# Side-chain swaps in a nanobody against a Pirellulaceae protein

## The target surface

The nanobody covered a patch of strands, a short helical segment and neighbouring loops on a carboxypeptidase regulatory-like domain-containing protein from Pirellulaceae. All structures and binding changes described here were predicted by computation, and none was observed experimentally.

Target sequence: MEFFRLAPYQAMFLLLCVGAISGCSQGPVTFPITGSVTLDGKPLQDGTIMFSSTENGNEMAEGKIIEGTYTLECTAGAKTVQVGGYTAEKKIVPWQYLSQDSSLSANVSQEAEINFELTSKQKRRR

Starting nanobody sequence: QVQLVESGGGLVQAGGSLRLSCAASGFLSSIAVTAWYRQAPGKEREWVAAINGEGDSTRYADSVKGRFTISRDNAKNTVYLQMNSLKPEDTAVYYCNVVDVYRGGFFENYWGQGTQVTVSA

A model of the two together, with the target as the first chain:
């Protein structure tokens, strides 16, 4: 009698703690992403980088680029990446990388270093 | 805050022309990118064209190249979409979008409310 009543009470208390923790943990799992951003081999002095989910357009993760490096926390999945900013020489990142049709992408599955080497020269079609 | 107001939509016969305007109010940096998007009923929104902040470089979706021209008048803070040789498949709500990043700021993404374009056969 006591053993079963204590066990249900203990299990109920443990279940409430587990249930409360699970119910309070409503945020998605995120992974820390770090990396570097260059333009024509020069680090971006100042800028902003954004990862947007290709599967869920409302999921976005943003990080500042400071002296060529950034950090952000990002959910798993395929991402479109947008970058704006400039180098120490005041060369501006080409506007195509800032546009929503940016060619930059990433696939996030874990904590990672993801680097972007941008170019100011458009690739010519053959 | 930046506000975008589209205008110039309407009903036109196939082969006709329309000129859309996107007037921006508020501060935009010199690197802001302005784009036109469109959304037909039951379809996903699609990118149509974009122009850089200075107005000297443009990009187009393949479906509109040679028919549409994006341009800007920085004195009026307005971007235009000249649409020629219109087809029924160009029927959609057209949206103006501005993406901006400036020093010390966050990524900013502004949308207008849209203007309807209807192209009849």
């Amino acid at each position: 009698m006591e053993f079963f009543r204590l066990a249900p009470y203990q299990a109920m208390f443990l279940l409430l703690c587990v249930g409360a923790i699970s119910g309070c943990s409503q945020g998605p799992v995120t992974f820390p992403i770090t990396g570097s951003v260059t333009l024509d081999g020069k680090p971006l002095q100042d800028g902003t980088i954004m990862f947007s989910s290709t599967e869920n357009g409302n999921e976005m993760a943003e990080g500042k680029i400071i002296e060529g490096t950034y950090t952000l926390e990002c959910t798993a999945g395929a991402k479109t990446v947008q970058v704006g900013g400039y180098t120490a020489e005041k060369k501006i990142v080409p506007w195509q990388y800032l546009s929503q049709d940016s060619s930059l992408s990433a696939n996030v599955s874990q904590e990672a270093e993801i680097n972007f080497e941008l170019t100011s020269k458009q690739k010519r079609r053959r | 805050q930046v506000q975008l107001v589209e205008s110039g939509g309407g009903l036109v016969q196939a082969g006709g022309s329309l000129r859309l305007s996107c007037a921006a109010s508020g501060f935009l940096s010199s690197i802001a990118v302005t784009a036109w998007y469109r959304q037909a009923p039951g379809k996903e929104r699609e990118w149509v064209a974009a122009i850089n902040g200075e107005g000297d470089s443009t990009r187009y979706a393949d479906s509109v190249k040679g028919r549409f021209t994006i341009s800007r008048d920085n004195a009026k803070n307005t971007v235009y979409l000249q649409m020629n040789s219109l087809k029924p498949e160009d029927t959609a709500v057209y949206y103006c979008n501005v993406v901006d990043v400036y020093r010390g700021g966050f990524f900013e993404n502004y949308w207008g409310q849209g203007t309807q374009v209807t192209v009849s056969a």

Residues were numbered sequentially along each chain, without an antibody numbering scheme. At the start, the binder's CDR2 loop surrounded target Trp95, CDR1 reached target Ile92 and the helix, and CDR3 lay across the strands. Framework residues met target Gln100 and Asp101. Each trial made one or more swaps in the template, the best binder so far, and was compared with it.

## CDR1 and CDR2 around target Ile92 and Trp95

Trial 1 put tryptophan in place of Asn52, and predicted affinity fell sharply. The asparagine had rested against target Trp95, whereas the variant could not be placed reliably on the target. A second bulky indole ring probably found no room there.

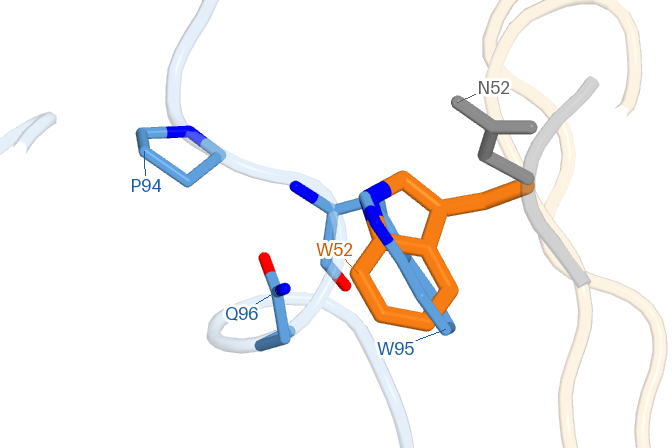
Tryptophan in place of Asn52, overlaid on the template's pose near target Pro94, Trp95 and Gln96, with the old side chain gray, the new one orange and target residues blue. Each close-up shows one of several predicted models, with close polar atoms joined by dashes; a bond that most other predictions lack is treated as absent in the text.

Trial 2 combined proline in place of Ala50, aspartate in place of Asn52, glutamine in place of Ser57 and lysine in place of Arg59, and came out far behind in the prediction. All the original residues had touched target Trp95, with Ser57 hydrogen-bonding to it, and Arg59 had formed a salt bridge with target Asp101. No dependable pose emerged, and the loss could not be assigned to any one swap.

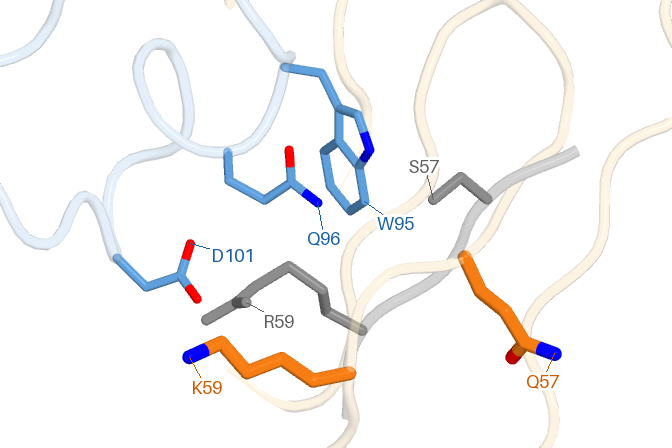
Lysine in place of Arg59 and glutamine in place of Ser57, overlaid on the template's pose near target Trp95, Gln96 and Asp101.

With arginine in place of Ile31, trial 3 was strongly disfavored by the calculation. Isoleucine had made a hydrophobic contact with target Ile92, and the variant's binding position was uncertain. A charged group plausibly suited this nonpolar partner poorly.

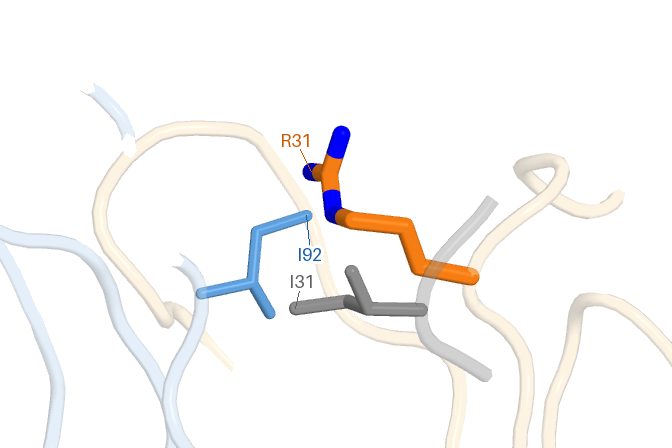
Arginine in place of Ile31, overlaid on the template's pose beside target Ile92.

Trial 4 introduced methionine in place of Ile31, tyrosine in place of Thr34, methionine in place of Thr58 and glycine in place of Tyr102, and predicted affinity rose. Met31 kept the contact with target Ile92, and binder Val101 gained one with target Gly84. Before and after, position 58 only grazed target Trp95, while positions 34 and 102 made no lasting contact. The trial did not separate their contributions, and all four swaps entered the template.

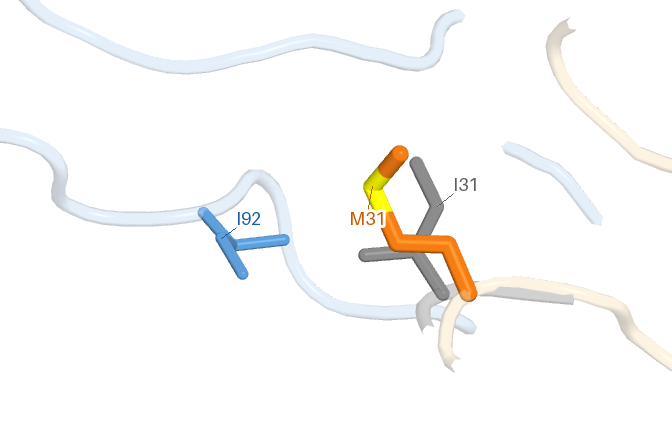
Methionine in place of Ile31, beside target Ile92.

Trial 5 put tryptophan in place of Ala50, glycine in place of Ser57, glutamine in place of Gly104 and tyrosine in place of Phe107. Predicted affinity fell steeply. In the template, Ala50 and Ser57 had met target Trp95, the Gly104 backbone had hydrogen-bonded to target Lys64, and Phe107 had lain on the strands. The variant gave no trustworthy pose, and any of the swaps could have been responsible.

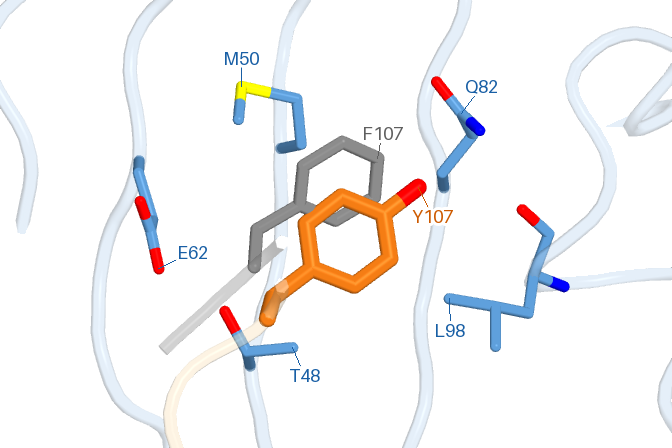
Tyrosine in place of Phe107, overlaid on the template's pose among target Thr48, Met50, Glu62, Gln82 and Leu98.

Phenylalanine in place of Ala50 left trial 6 far behind in the prediction. The alanine methyl group had sat directly against target Trp95, and no convincing complex formed with a ring there. The space probably admitted only a small side chain.

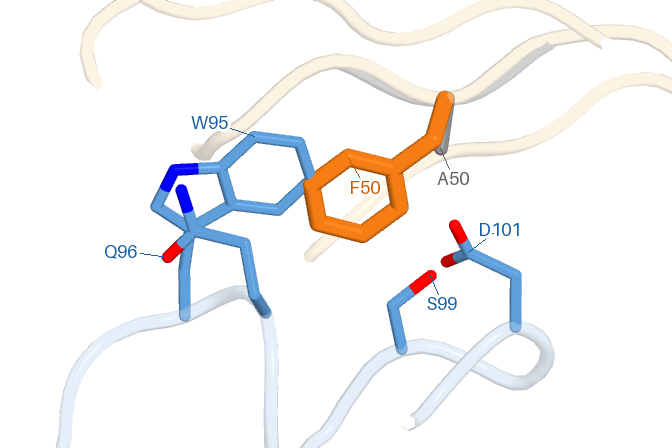
Phenylalanine in place of Ala50, overlaid on the template's pose near target Trp95, Gln96, Ser99 and Asp101.

## The interface rim, the target helix and target Gln100

Trial 7, with arginine in place of Phe106, was favored by the calculation and became the template. Both side chains only brushed target Thr48 and Glu62, so direct contacts did not explain the gain. Arginine may have suited an exposed position near the acidic glutamate, although no salt bridge appeared.

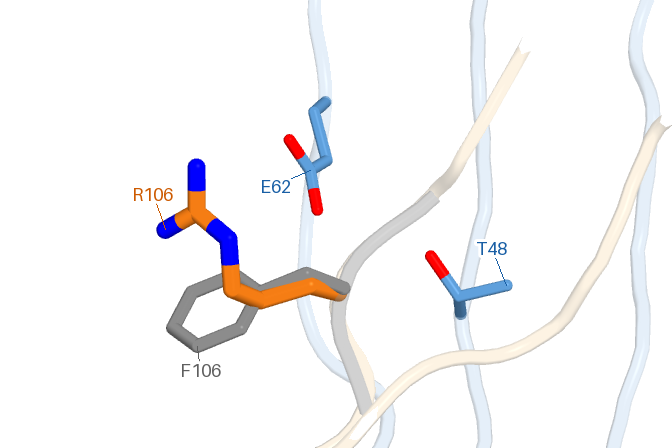
Arginine in place of Phe106, near target Thr48 and Glu62.

Trial 8 put isoleucine back in place of Met31, and predicted affinity fell by a wide margin. Methionine had lain against target Gly85 and Ile92, whereas isoleucine merely skimmed target Leu98. Binder Phe107 also lost its backbone hydrogen bond to target Thr48. This reversal isolated the value of Met31 in that template, where its longer, unbranched chain may have fitted more easily.

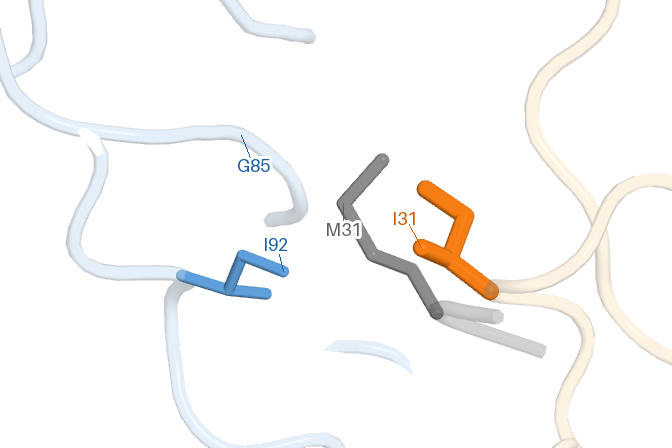
Isoleucine in place of Met31, with target Gly85 and Ile92.

In trial 9, lysine in place of Asn97 was heavily disfavored by the calculation. Asparagine had made only slight contact with target Gln100, yet the variant had no reliable pose. A long, charged side chain may have been hard to bury there.

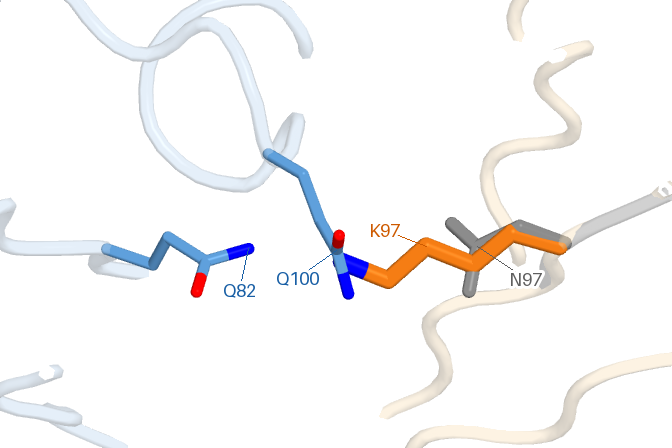
Lysine in place of Asn97, overlaid on the template's pose near target Gln82 and Gln100.

Trial 10 tested tyrosine in place of Ala50 and came out far behind in the prediction. Alanine's contact with target Trp95 again gave way to an uncertain complex. As with phenylalanine, crowding was the likely cause.

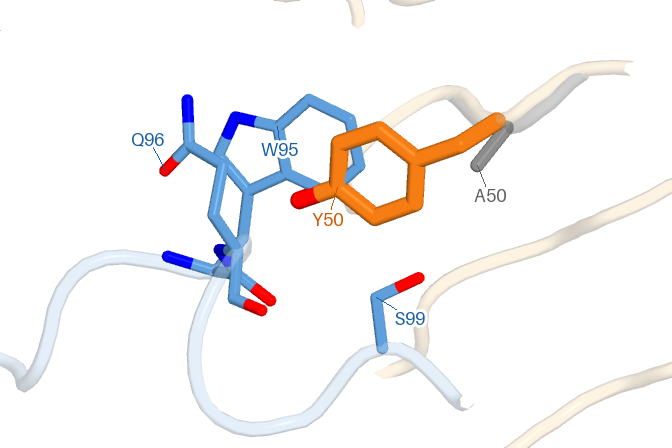
Tyrosine in place of Ala50, overlaid on the template's pose near target Trp95, Gln96 and Ser99.

With glutamine in place of Asn109, trial 11 came out ahead in the prediction, and the swap was carried forward. Asparagine had hydrogen-bonded to target Gln100, while glutamine only grazed target Met60, and binder Val101 lost contact with target Leu98. These losses did not explain the gain. In the new template, however, target Gln100 hydrogen-bonded to binder Asn97 and the Val33 backbone, so it may have settled among more suitable partners.

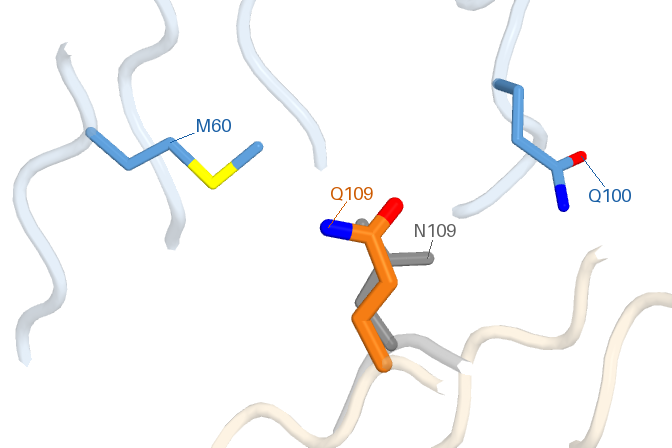
Glutamine in place of Asn109, with target Met60 and Gln100.

Trial 12 combined tyrosine in place of Met31, threonine in place of Ala35, glutamine in place of Val98 and serine in place of Val101, and predicted affinity fell greatly. Met31 had contacted target Ile92, Ala35 and more faintly Val98 had met target Gln100, and Val101 had covered target Thr48 and Gly84. The variant could not be positioned with confidence. Lost nonpolar packing was a possible cause, but no swap was isolated.

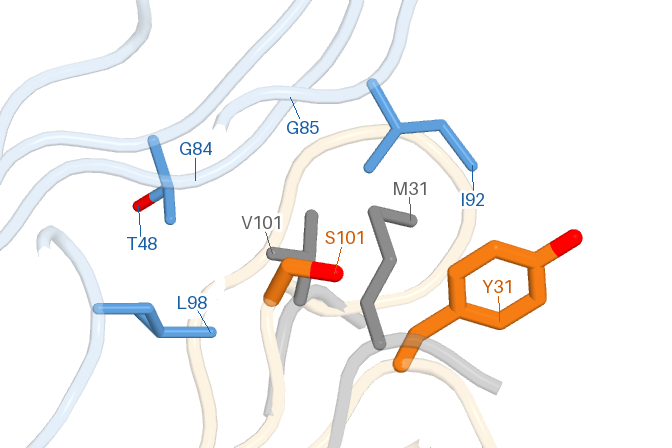
Serine in place of Val101 and tyrosine in place of Met31, overlaid on the template's pose near target Thr48, Gly84 and Ile92.

## CDR3 on the target strands

Tyrosine in place of Arg106 left predicted affinity essentially unchanged in trial 13, and the template kept arginine. Where arginine had brushed target Thr48 and Glu62, tyrosine leaned on target Lys64 and hydrogen-bonded to it. Taken with trial 7, this suggested that a polar group was useful here and that positive charge was not required.

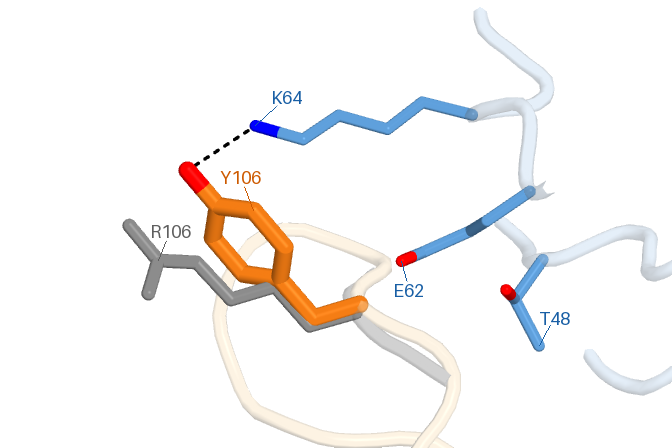
Tyrosine in place of Arg106, near target Thr48, Glu62 and Lys64.

Trial 14 put tyrosine in place of Phe107, and the calculation strongly disfavored it. Phenylalanine had nestled among target Thr48, Met50, Glu62, Gln82 and Leu98, with backbone hydrogen bonds to Thr48 and Glu62. Tyrosine kept only the Met50 and Glu62 interactions. The binder shifted, and its Val33 and Ala35 lost their hold on target Gln100. The site apparently could not accommodate the added hydroxyl.

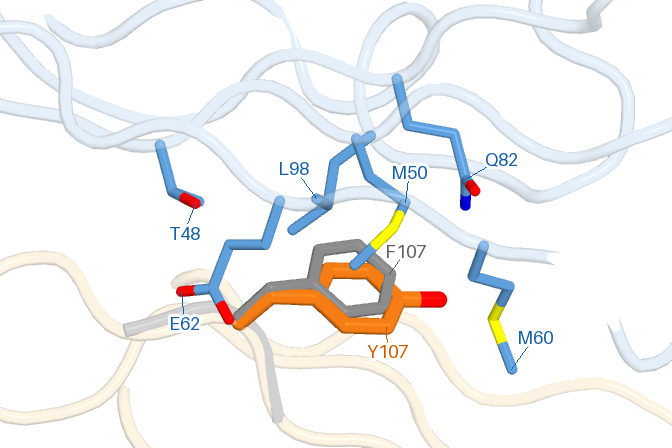
Tyrosine in place of Phe107, among target Thr48, Met50, Glu62, Gln82 and Leu98.

## The target's Gln100–Asp101 loop and the CDR3 glycines

In trial 15, leucine in place of Arg59 brought a large fall in predicted affinity. Arginine had lain against target Trp95 and formed a salt bridge with target Asp101, while the variant lacked a credible pose. Leucine is shorter and uncharged, so the loss of that pairing was a likely cause.

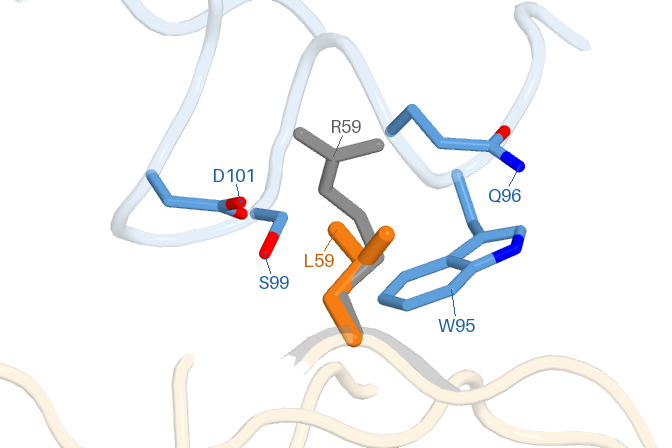
Leucine in place of Arg59, overlaid on the template's pose near target Trp95 and Asp101.

Trial 16, with proline in place of Gly104, came out far behind in the prediction. Glycine had scarcely contacted target Lys64, but the variant's placement was unreliable. Proline restricts the backbone and may have prevented the turn that CDR3 needed.

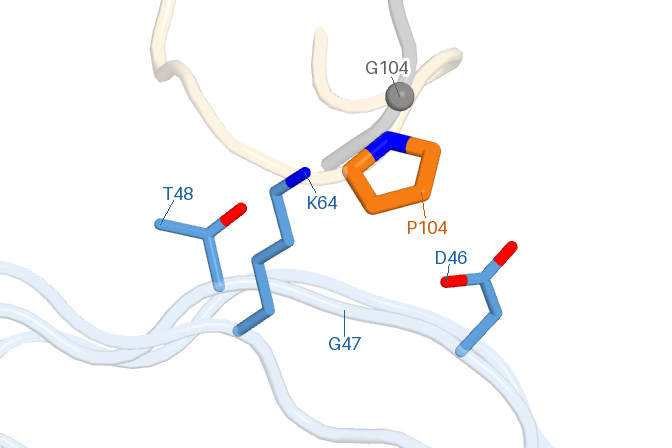
Proline in place of Gly104, near target Asp46, Gly47, Thr48 and Lys64.

Tyrosine in place of Ala35 was strongly disfavored by the calculation in trial 17. Alanine had fitted against target Gln100, and no well-defined complex emerged with tyrosine. The ring probably took up space needed by the target's glutamine.

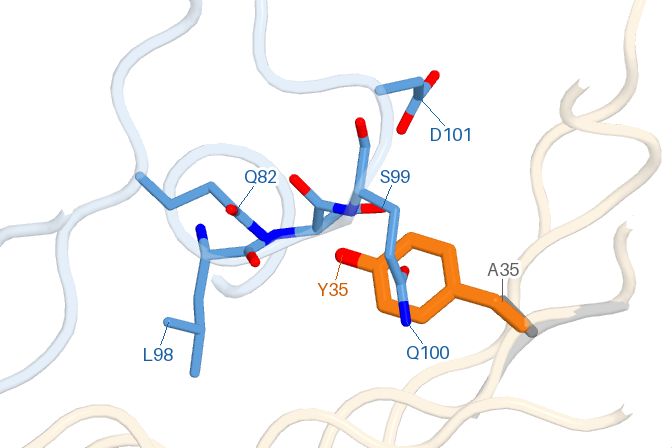
Tyrosine in place of Ala35, overlaid on the template's pose near target Leu98, Ser99, Gln100 and Asp101.

Trial 18 put leucine in place of Gly105, and predicted affinity fell sharply. Glycine's backbone hydrogen bond to target Thr48 gave way to leucine contacts with target Asp46, Gly47 and Tyr86, and binder Val101 regained target Leu98. Target Gln100 gained hydrogen bonds to binder Tyr37 and Gln109, but lost those to Val33 and Asn97 along with its contact with Ala35. The new interactions apparently did not make up for those they displaced.

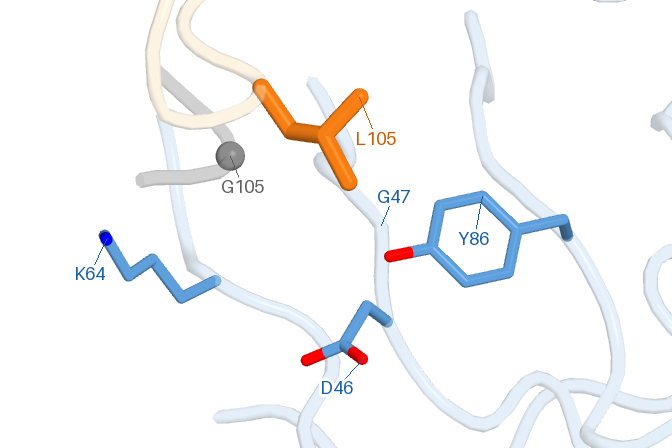
Leucine in place of Gly105, near target Asp46, Gly47, Lys64 and Tyr86.

## The whole interface

The best design was the template from trial 11, which came out far ahead of the start in the prediction and had a confidently modelled interface. It carried Met31, Tyr34, Met58, Gly102, Arg106 and Gln109.

Final nanobody sequence: QVQLVESGGGLVQAGGSLRLSCAASGFLSSMAVYAWYRQAPGKEREWVAAINGEGDSMRYADSVKGRFTISRDNAKNTVYLQMNSLKPEDTAVYYCNVVDVGRGGRFEQYWGQGTQVTVSA

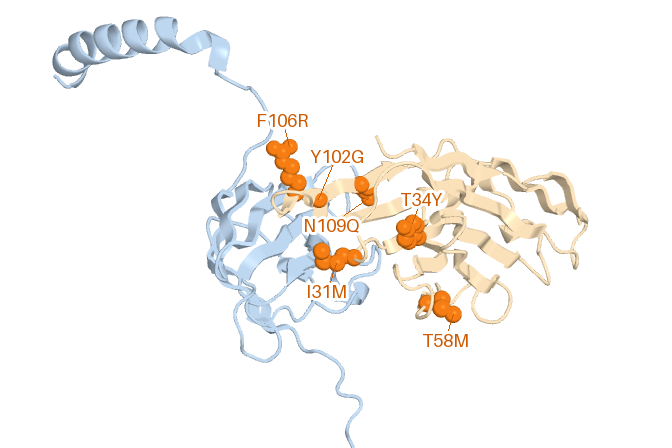
The final complex, with the target pale blue, the binder pale orange and side chains that differ from the start as orange spheres.

Around target Trp95, the predictions favored a small Ala50 with compact, polar Asn52 and Ser57, and an Arg59 that also paired with target Asp101. They favored flexible, nonpolar Met31 against target Ile92. Target Gln100 was best held by binder Asn97 and the Val33 backbone, with Ala35, Tyr37 and Val99 packed around it and glutamine preferred to asparagine at position 109. On the target strands, the preferred CDR3 had phenylalanine at 107, glycines at 104 and 105, and arginine or tyrosine at 106.

The predictions argued against aromatic bulk at binder positions 35, 50 and 52, long positive side chains at 31 and 97, leucine at 59, a ring hydroxyl at 107, and proline at 104 or leucine at 105. Added contacts alone did not ensure higher predicted affinity.